# Side-chain swaps in a minibinder against a Cryptomeria japonica leucine-rich repeat protein

The target is a leucine-rich repeat-containing N-terminal plant-type domain-containing protein from Cryptomeria japonica.

Target sequence: MISCNITCLHHERDALLSFMNKLDPAFLLHSWQGFNCCEWRGVECSSHTSNVVKLHHSRHRWSDERNSTLLTDLFQLKRLQHLDLSSNSLSGVLPKGLFALKELRHLDLSRNYFEGEIPKQFASLHNLAYLNLSRARFNGTIPYQLGNLSQLEFLDLSVAEESNWKHPFLISTISNNSTF

Starting binder, the first reference: MTDGEQLFLALNKAIAALPPETVIESVISFRRPDGKRVLKLRARTKDGDTILIRVFRADGVIRVQIEVRRAR

Here is the predicted structure of the unmutated complex.
Amino acid sequence: MISCNITCLHHERDALLSFMNKLDPAFLLHSWQGFNCCEWRGVECSSHTSNVVKLHHSRHRWSDERNSTLLTDLFQLKRLQHLDLSSNSLSGVLPKGLFALKELRHLDLSRNYFEGEIPKQFASLHNLAYLNLSRARFNGTIPYQLGNLSQLEFLDLSVAEESNWKHPFLISTISNNSTF
Amino acid sequence: MTDGEQLFLALNKAIAALPPETVIESVISFRRPDGKRVLKLRARTKDGDTILIRVFRADGVIRVQIEVRRAR
């Protein structure tokens, strides 16, 4: 039986539709039907507030890139706690509005084609317990501010192919056996 | 600066010391059962050498352990 206690907030439903129409419009042809977004595949809502708290979508089958500015539609989901957009061929610079989603606990942007360095603003997401940026094509240095994510239980910055991290210096004879 | 920030700074210094064209294969962070955070990196050099880096706090200081496993 479908629960009648959880109803989709109209502005969040509109945001989800705008987002998905840009990300994966073919998916909308057969999914995300009806007025209650809380019943949509990959969408979960809080039974307490009716806000969308979880969004999961991966395209896997598509190699064409989509600019990550399409994420801007999701910034209206103020209560979002879980976002998994792995394997969506997202490209470009990550929009800074993402870092206003302060309730995020789980963020997976792995297996995408972002550019630029990992934004230090990830450290402002103080509730993060899970951050996966593996195979996401970020380059440059790892922001030390990530150490401020005191609740983080899982972090993955692994790369699959060529490293985008620049390392112009040799590893010398420094053996840390004495420092352990 | 926090303990966590010091770990990442130390890791970044170690990364900056890697040979040119070195491929970073894995970078992870986790907590040991005692609650202490460990940063682990594995890299492979152009010549096929494996570089293993571990960054953690022990005895009140940040430790950077670097091991180079040479290819044949």
């Amino acid at each position: 039986m479908i629960s009648c206690n959880i109803t989709c907030l109209h502005h969040e439903r509109d945001a989800l539709l705008s987002f998905m129409n840009k990300l994966d419009p073919a998916f909308l042809l057969h999914s995300w039907q009806g007025f209650n977004c809380c019943e949509w595949r990959g969408v979960e809502c809080s039974s307490h507030t009716s806000n969308v708290v979880k969004l999961h979508h991966s395209r896997h089958r598509w190699s064409d890139e989509r600019n990550s500015t399409l994420l801007t539609d999701l910034f209206q989901l103020k209560r979002l706690q879980h976002l998994d957009l792995s394997s969506n061929s997202l490209s470009g610079v990550l929009p800074k509005g993402l870092f206003a989603l302060k309730e995020l606990r789980h963020l997976d942007l792995s297996r995408n084609y972002f550019e630029g360095e990992i934004p230090k603003q990830f450290a402002s997401l103080h509730n993060l317990a899970y951050l996966n940026l593996s195979r996401a094509r970020f380059n440059g240095t790892i922001p030390y501010q990530l150490g401020n994510l005191s609740q983080l239980e899982f972090l993955d910055l692994s790369v699959a192919e060529e490293s985008n991290w620049k390392h112009p210096f040799l590893i010398s004879t420094i053996s840390n056996n004495s420092t352990f | 600066m926090t303990d966590g920030e010091q770990l990442f700074l130390a890791l970044n210094k170690a990364i900056a010391a890697l040979p040119p064209e070195t491929v970073i294969e894995s970078v992870i962070s986790f907590r040991r059962p005692d609650g202490k955070r460990v940063l682990k990196l594995r890299a492979r050099t152009k010549d096929g050498d494996t570089i293993l880096i571990r960054v953690f706090r022990a005895d009140g200081v940040i430790r950077v352990q670097i091991e180079v496993r040479r290819a044949r």

All structures and changes in binding described here are computed, and none has been checked by measurement.

## 1. R31K

Binder R31, on strand 1, hydrogen-bonds to the backbone of target S150. R31K is expected to leave affinity about unchanged, and the reference stays. The binder shifts, but lysine keeps the bond, suggesting that either long, basic donor serves here.

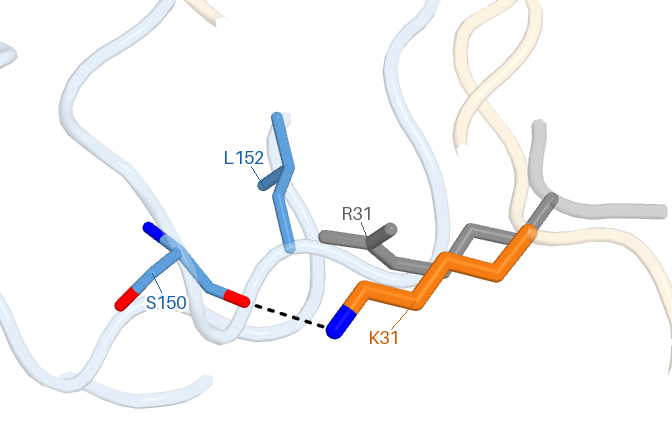
R31K near target S150 and L152, with the old side chain gray, the new one orange and target residues blue. The close-ups each come from a single predicted structure, whose polar contacts are dashed; the text counts only contacts that most of the models share.

## 2. V27Q

Binder V27, on strand 1, rests against target L157 and hydrogen-bonds through its backbone to L157 and S158. The V27Q mutant is predicted to bind more weakly and is dropped. It has no reliable modelled placement, but polar glutamine is plausibly a poor substitute for a strand-favoring, hydrophobic valine.

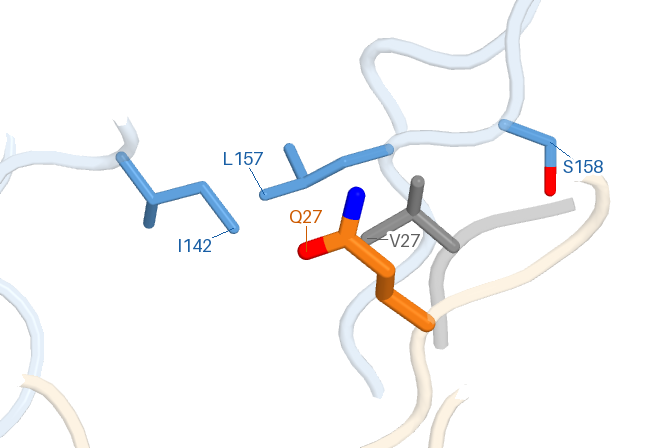
V27Q with target I142, L157 and S158.

## 3. S26I

S26I replaces a strand 1 serine that only grazes target S158. The swap is expected to enhance affinity and enters the reference. In a shifted pose, I26 contacts target E162, while binder E25 gains backbone hydrogen bonds with target V159 and A160. Beta-branched isoleucine may steady the strand and so extend its pairing.

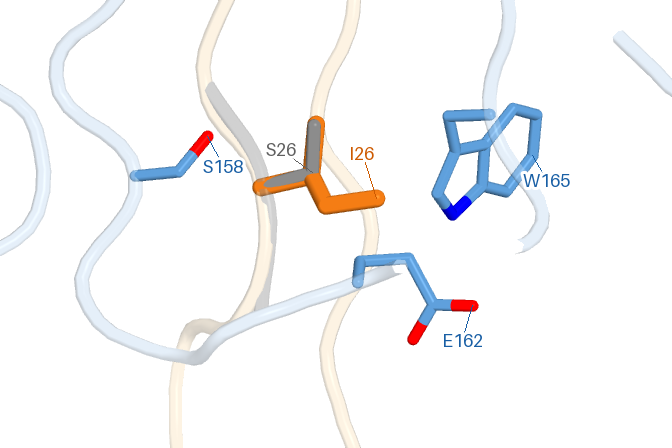
S26I with target S158, E162 and W165.

## 4. I28E

Binder I28, on strand 1, lies against target D156. I28E is expected to reduce affinity and is not kept. Glutamate only brushes target L155, and binder E25 loses its hold on target A160. Repulsion from acidic D156 may displace the strand.

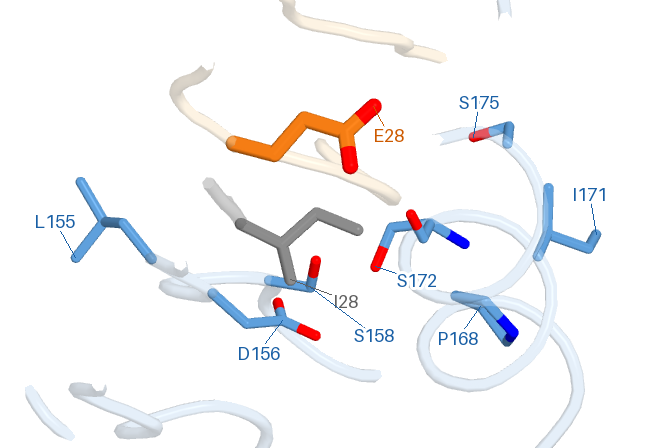
I28E with target L155, D156 and S158.

## 5. L52E

L52E changes a strand 3 leucine that contacts target F180. Predicted affinity is essentially the same, so the reference stands. E52 has no persistent target partner, which suggests that the F180 contact contributes little.

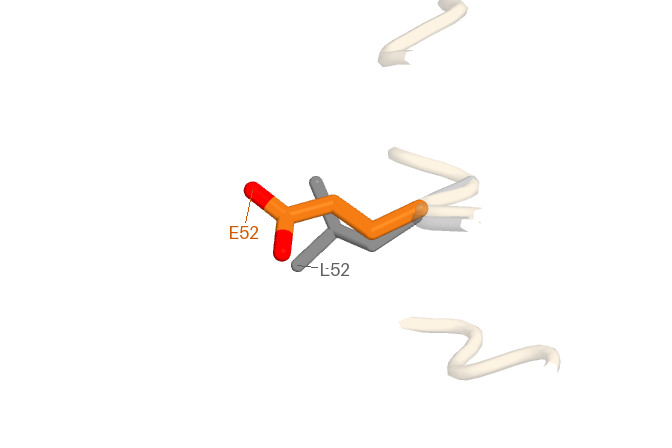
L52E, with no target residue near enough to draw.

## 6. E5D

In helix 1, binder E5 lies against target Y144 and N148 and hydrogen-bonds to N148. E5D is predicted to bind much more weakly and is discarded. Its placement is uncertain. Aspartate keeps the charge but is a methylene shorter, so it may be unable to reach both partners.

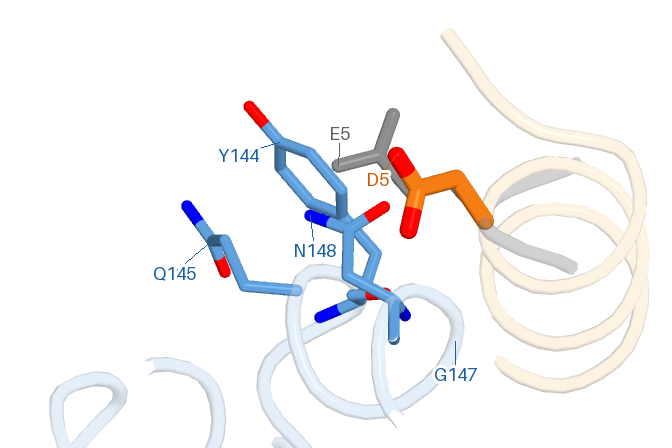
E5D with target Y144 and N148.

## 7. S29A

Binder S29, on strand 1, pairs backbone to backbone with target L155 and rests against it. S29A is expected to enhance affinity greatly and becomes the reference. Alanine keeps both interactions as the binder shifts. New backbone bonds link binder V27 to target S158 and binder R31 to target E153. Binder R37 trades its bond to the target L152 backbone for one to G147, and binder E25 stops packing against target A160. Removing a hydroxyl beside hydrophobic L155 probably lets the strands pair more fully.

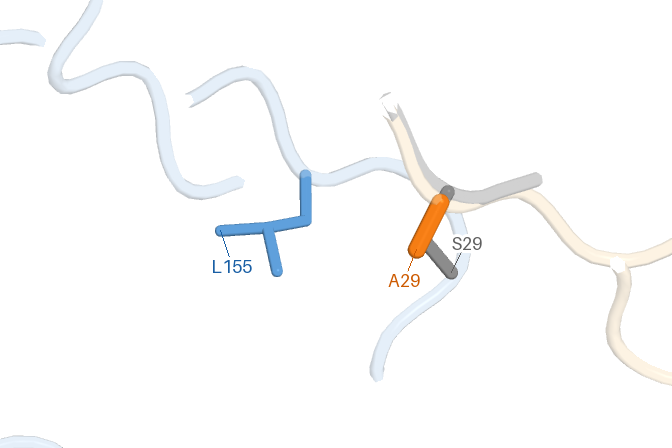
S29A with target L155.

## 8. G4N

Binder G4, in helix 1, makes only glancing contact with target G147. With G4N, the binder is predicted to bind far more weakly, and the swap is dropped. Asparagine presses on G147, and binder R37 regains its bond to target L152. However, binder T2, V27 and R31 lose bonds to target N148, S158 and E153, respectively. The added side chain seems to wedge the helix out of position.

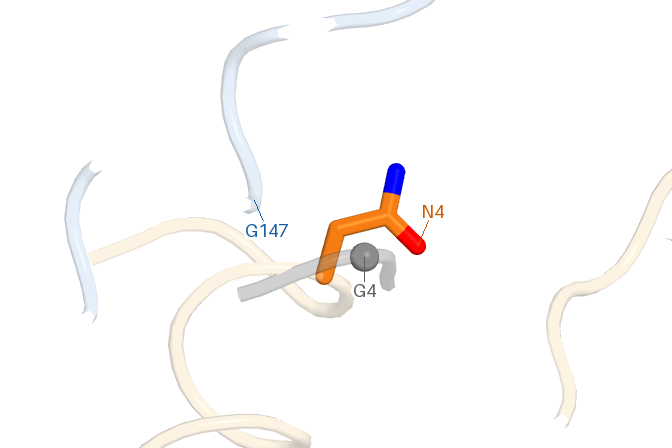
G4N with target G147.

## 9. V27Q

V27Q is now made in the current reference, where the valine contacts target L157 and pairs with the L157 and S158 backbone. It is expected to reduce affinity sharply and is again set aside. Q27 merely skims target L155 and D156, while binder E25 and A29 lose backbone bonds to target V159 and L155. Valine's hydrophobic contact apparently helps keep the whole strand aligned.

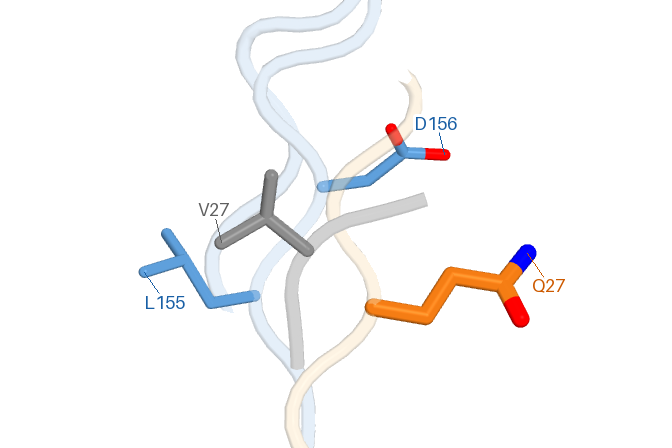
V27Q with target L155 and D156.

## 10. F8R, E21R and E25R

This mutant combines F8R, E21R and E25R. Binder F8, in helix 1, nestles among target I142, Y144, L146, G147 and L155. Loop residue E21 has no stable partner, and E25 pairs with target V159 and A160 and touches W165. The mutant is predicted to bind much more weakly and is not kept. No dependable pose emerges. Placing a charge in the hydrophobic F8 site is a likely cause, although no swap is tested alone.

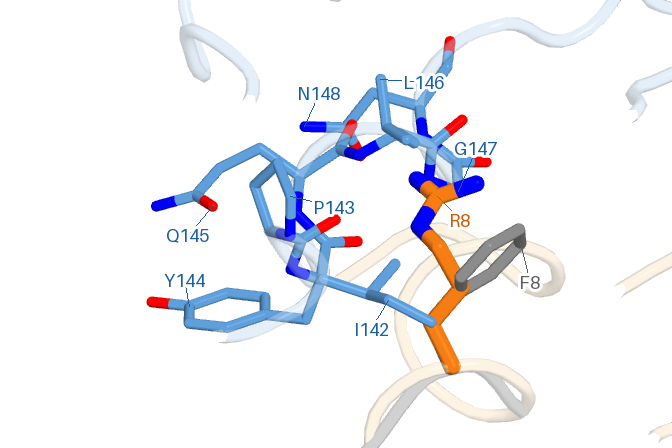
F8R with target I142, Y144, L146 and G147.

## 11. L9F, V27I and A29G

L9F alters a helix 1 residue that now just grazes target Y144, while V27I and A29G alter the residues lying against target L157 and L155. Together they are expected to enhance affinity, and all three join the reference. F9 still only grazes Y144. I27 keeps its backbone bonds and reaches target I142 as well as L157. G29 gives up packing but stays paired with L155, and binder R37 settles against target G147. Fuller hydrophobic contact at position 27 may help, but the credit cannot be divided.

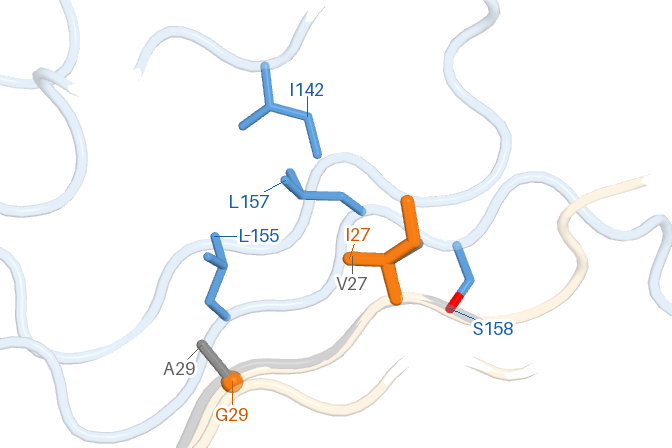
V27I and A29G with target I142, L155, L157 and S158.

## 12. E5Y, N12V and R32S

E5Y, N12V and R32S are made together. Binder E5 engages target Y144 and N148, N12 in helix 1 hydrogen-bonds to the target I142 backbone, and R32 on strand 1 has no lasting contact. A large drop in affinity is predicted, and the reference stays. Y5 lies against target Y144 and Q145 without the N148 bond, V12 only brushes I142, and S32 remains free. Binder L18 gains contact with target H167, but binder I27 loses its I142 packing and S158 pairing. Losing the helix's polar anchors may let the binder slide.

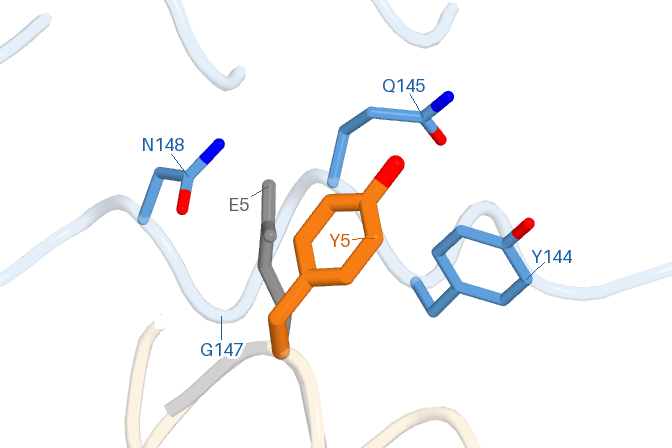
E5Y with target Y144, Q145 and N148.

## 13. E5Y, L11F and I15Q

Here E5Y, at the contact with target Y144 and N148, accompanies L11F and I15Q, at helix 1 positions that lightly touch target I142. This mutant is predicted to bind far more weakly and is dropped. Y5 preserves the glutamate's contacts, including the N148 bond, F11 packs against I142, and Q15 still grazes it. Binder K40 reaches target W165, but binder M1, T2 and R37 lose contacts with target Y144, N148 and G147. Added bulk may displace the helix, though no single swap can be blamed.

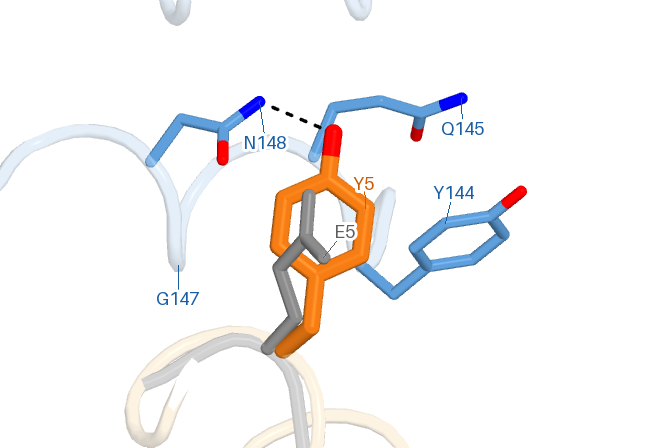
E5Y with target Y144, G147 and N148.

## 14. G4L, I26Q and I27S

G4L, I26Q and I27S replace the glycine beside target G147, the isoleucine now resting on target W165, and the isoleucine against target I142 and L157. The combination is expected to reduce affinity greatly and is discarded. The complex cannot be modelled with confidence. Crowding at position 4 and lost hydrophobic contact along strand 1 could both contribute.

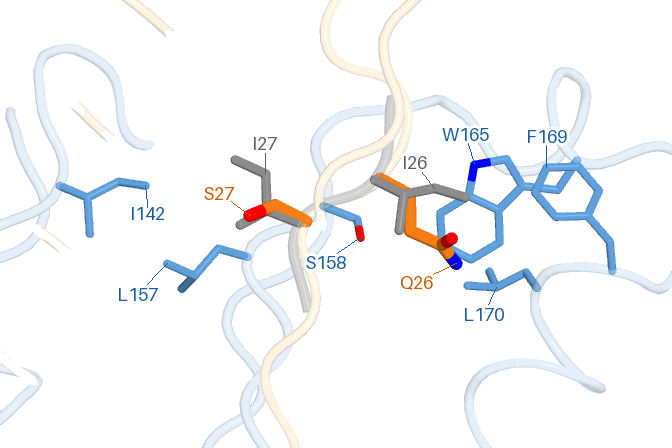
I26Q and I27S with target I142, L157 and W165.

## 15. L11Y, I26P and P33W

Binder L11 skims target I142, I26 contacts target W165, and loop residue P33 has no regular partner. With L11Y, I26P and P33W, the mutant is predicted to bind much more weakly, leaving the reference unchanged. Its pose is unresolved. Proline lacks an amide hydrogen and may distort the pairing strand, but its effect is not isolated.

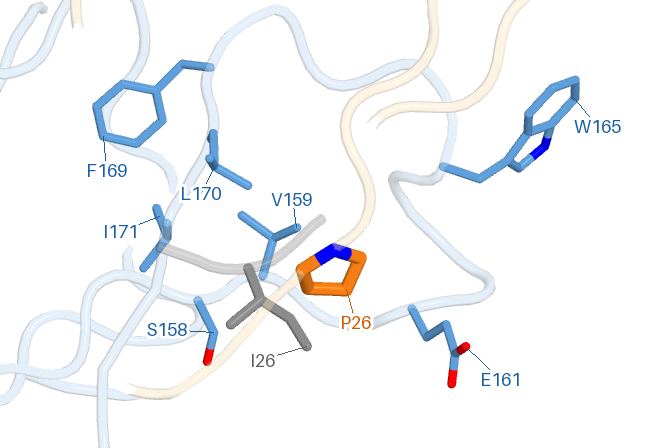
I26P with target S158, V159 and W165.

## 16. N12E

N12E replaces the asparagine that hydrogen-bonds to the target I142 backbone. The swap is expected to reduce affinity substantially and is not kept. E12 still bonds to that backbone and adds contact with target T141, while binder R37 stops packing against target G147. These contacts do not readily explain so large a change, though the site may prefer a short, neutral amide.

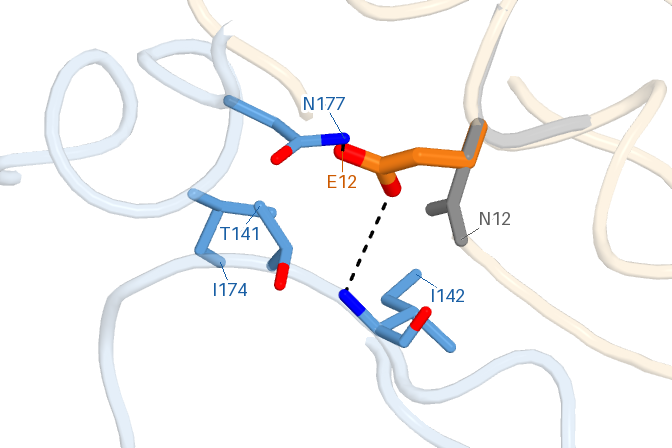
N12E with target T141 and I142.

## 17. G4S, I26A and R32K

G4S, I26A and R32K change the binder residues beside target G147, against target W165, and without a steady partner, respectively. The mutant is predicted to bind far more weakly and is dropped. S4 presses on G147, A26 only grazes target S158, and K32 stays free. Binder T2 loses its bond to target N148, and binder R37 moves from G147 to the target S150 and L152 backbone. The resemblance to G4N suggests crowding, although losing the W165 contact may also matter.

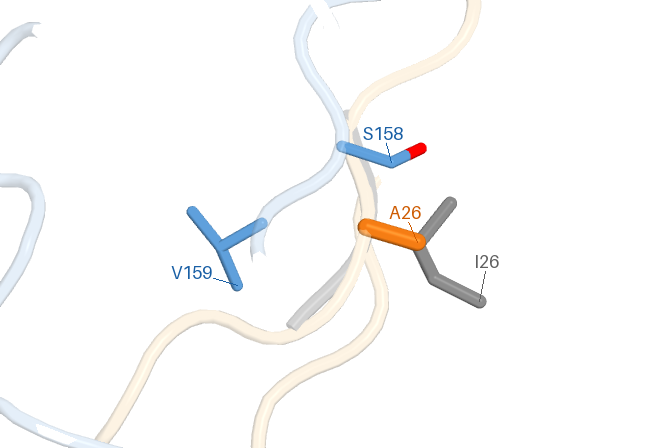
I26A with target S158 and V159.

## What the predictions favor

The best design is mutant 11, which carries L9F, S26I, V27I and S29G relative to the start and is predicted to bind much more tightly, with a confidently modelled interface.

Final binder: MTDGEQLFFALNKAIAALPPETVIEIIIGFRRPDGKRVLKLRARTKDGDTILIRVFRADGVIRVQIEVRRAR

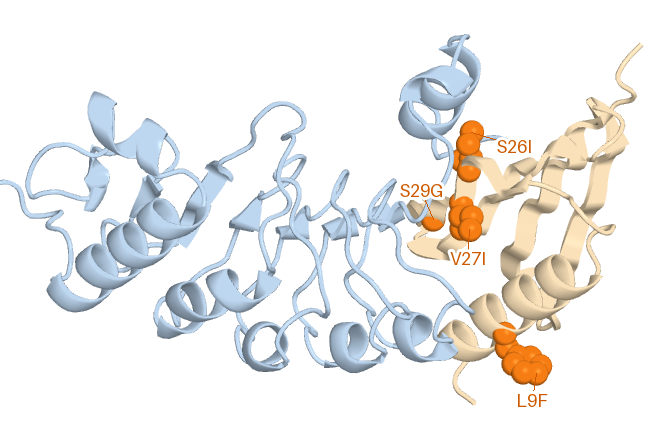
The final complex, with the target pale blue, the binder pale orange and side chains that differ from the start as orange spheres.

The predictions favor a binder whose strand 1 pairs with the target backbone from E153 to A160. Along it, they prefer isoleucine at 26 near target W165, a branched hydrophobic residue at 27 against L157, an uncharged residue such as isoleucine at 28 beside D156, and alanine or glycine at 29 opposite L155. Binder R31 ends in a salt bridge with target E153, although lysine is tolerated there in the starting design.

On helix 1, the favored residues are glycine at 4 beside target G147, glutamate at 5 reaching Y144 and N148, and asparagine at 12 bonding to the I142 backbone. Binder F8 fills the hydrophobic patch, though its replacement is tested only in combination.

The models argue against a side chain at 4, aspartate at 5, glutamate at 12 or 28, and polar residues at 27. A new local contact tends not to help when it costs strand pairing or shifts the helix.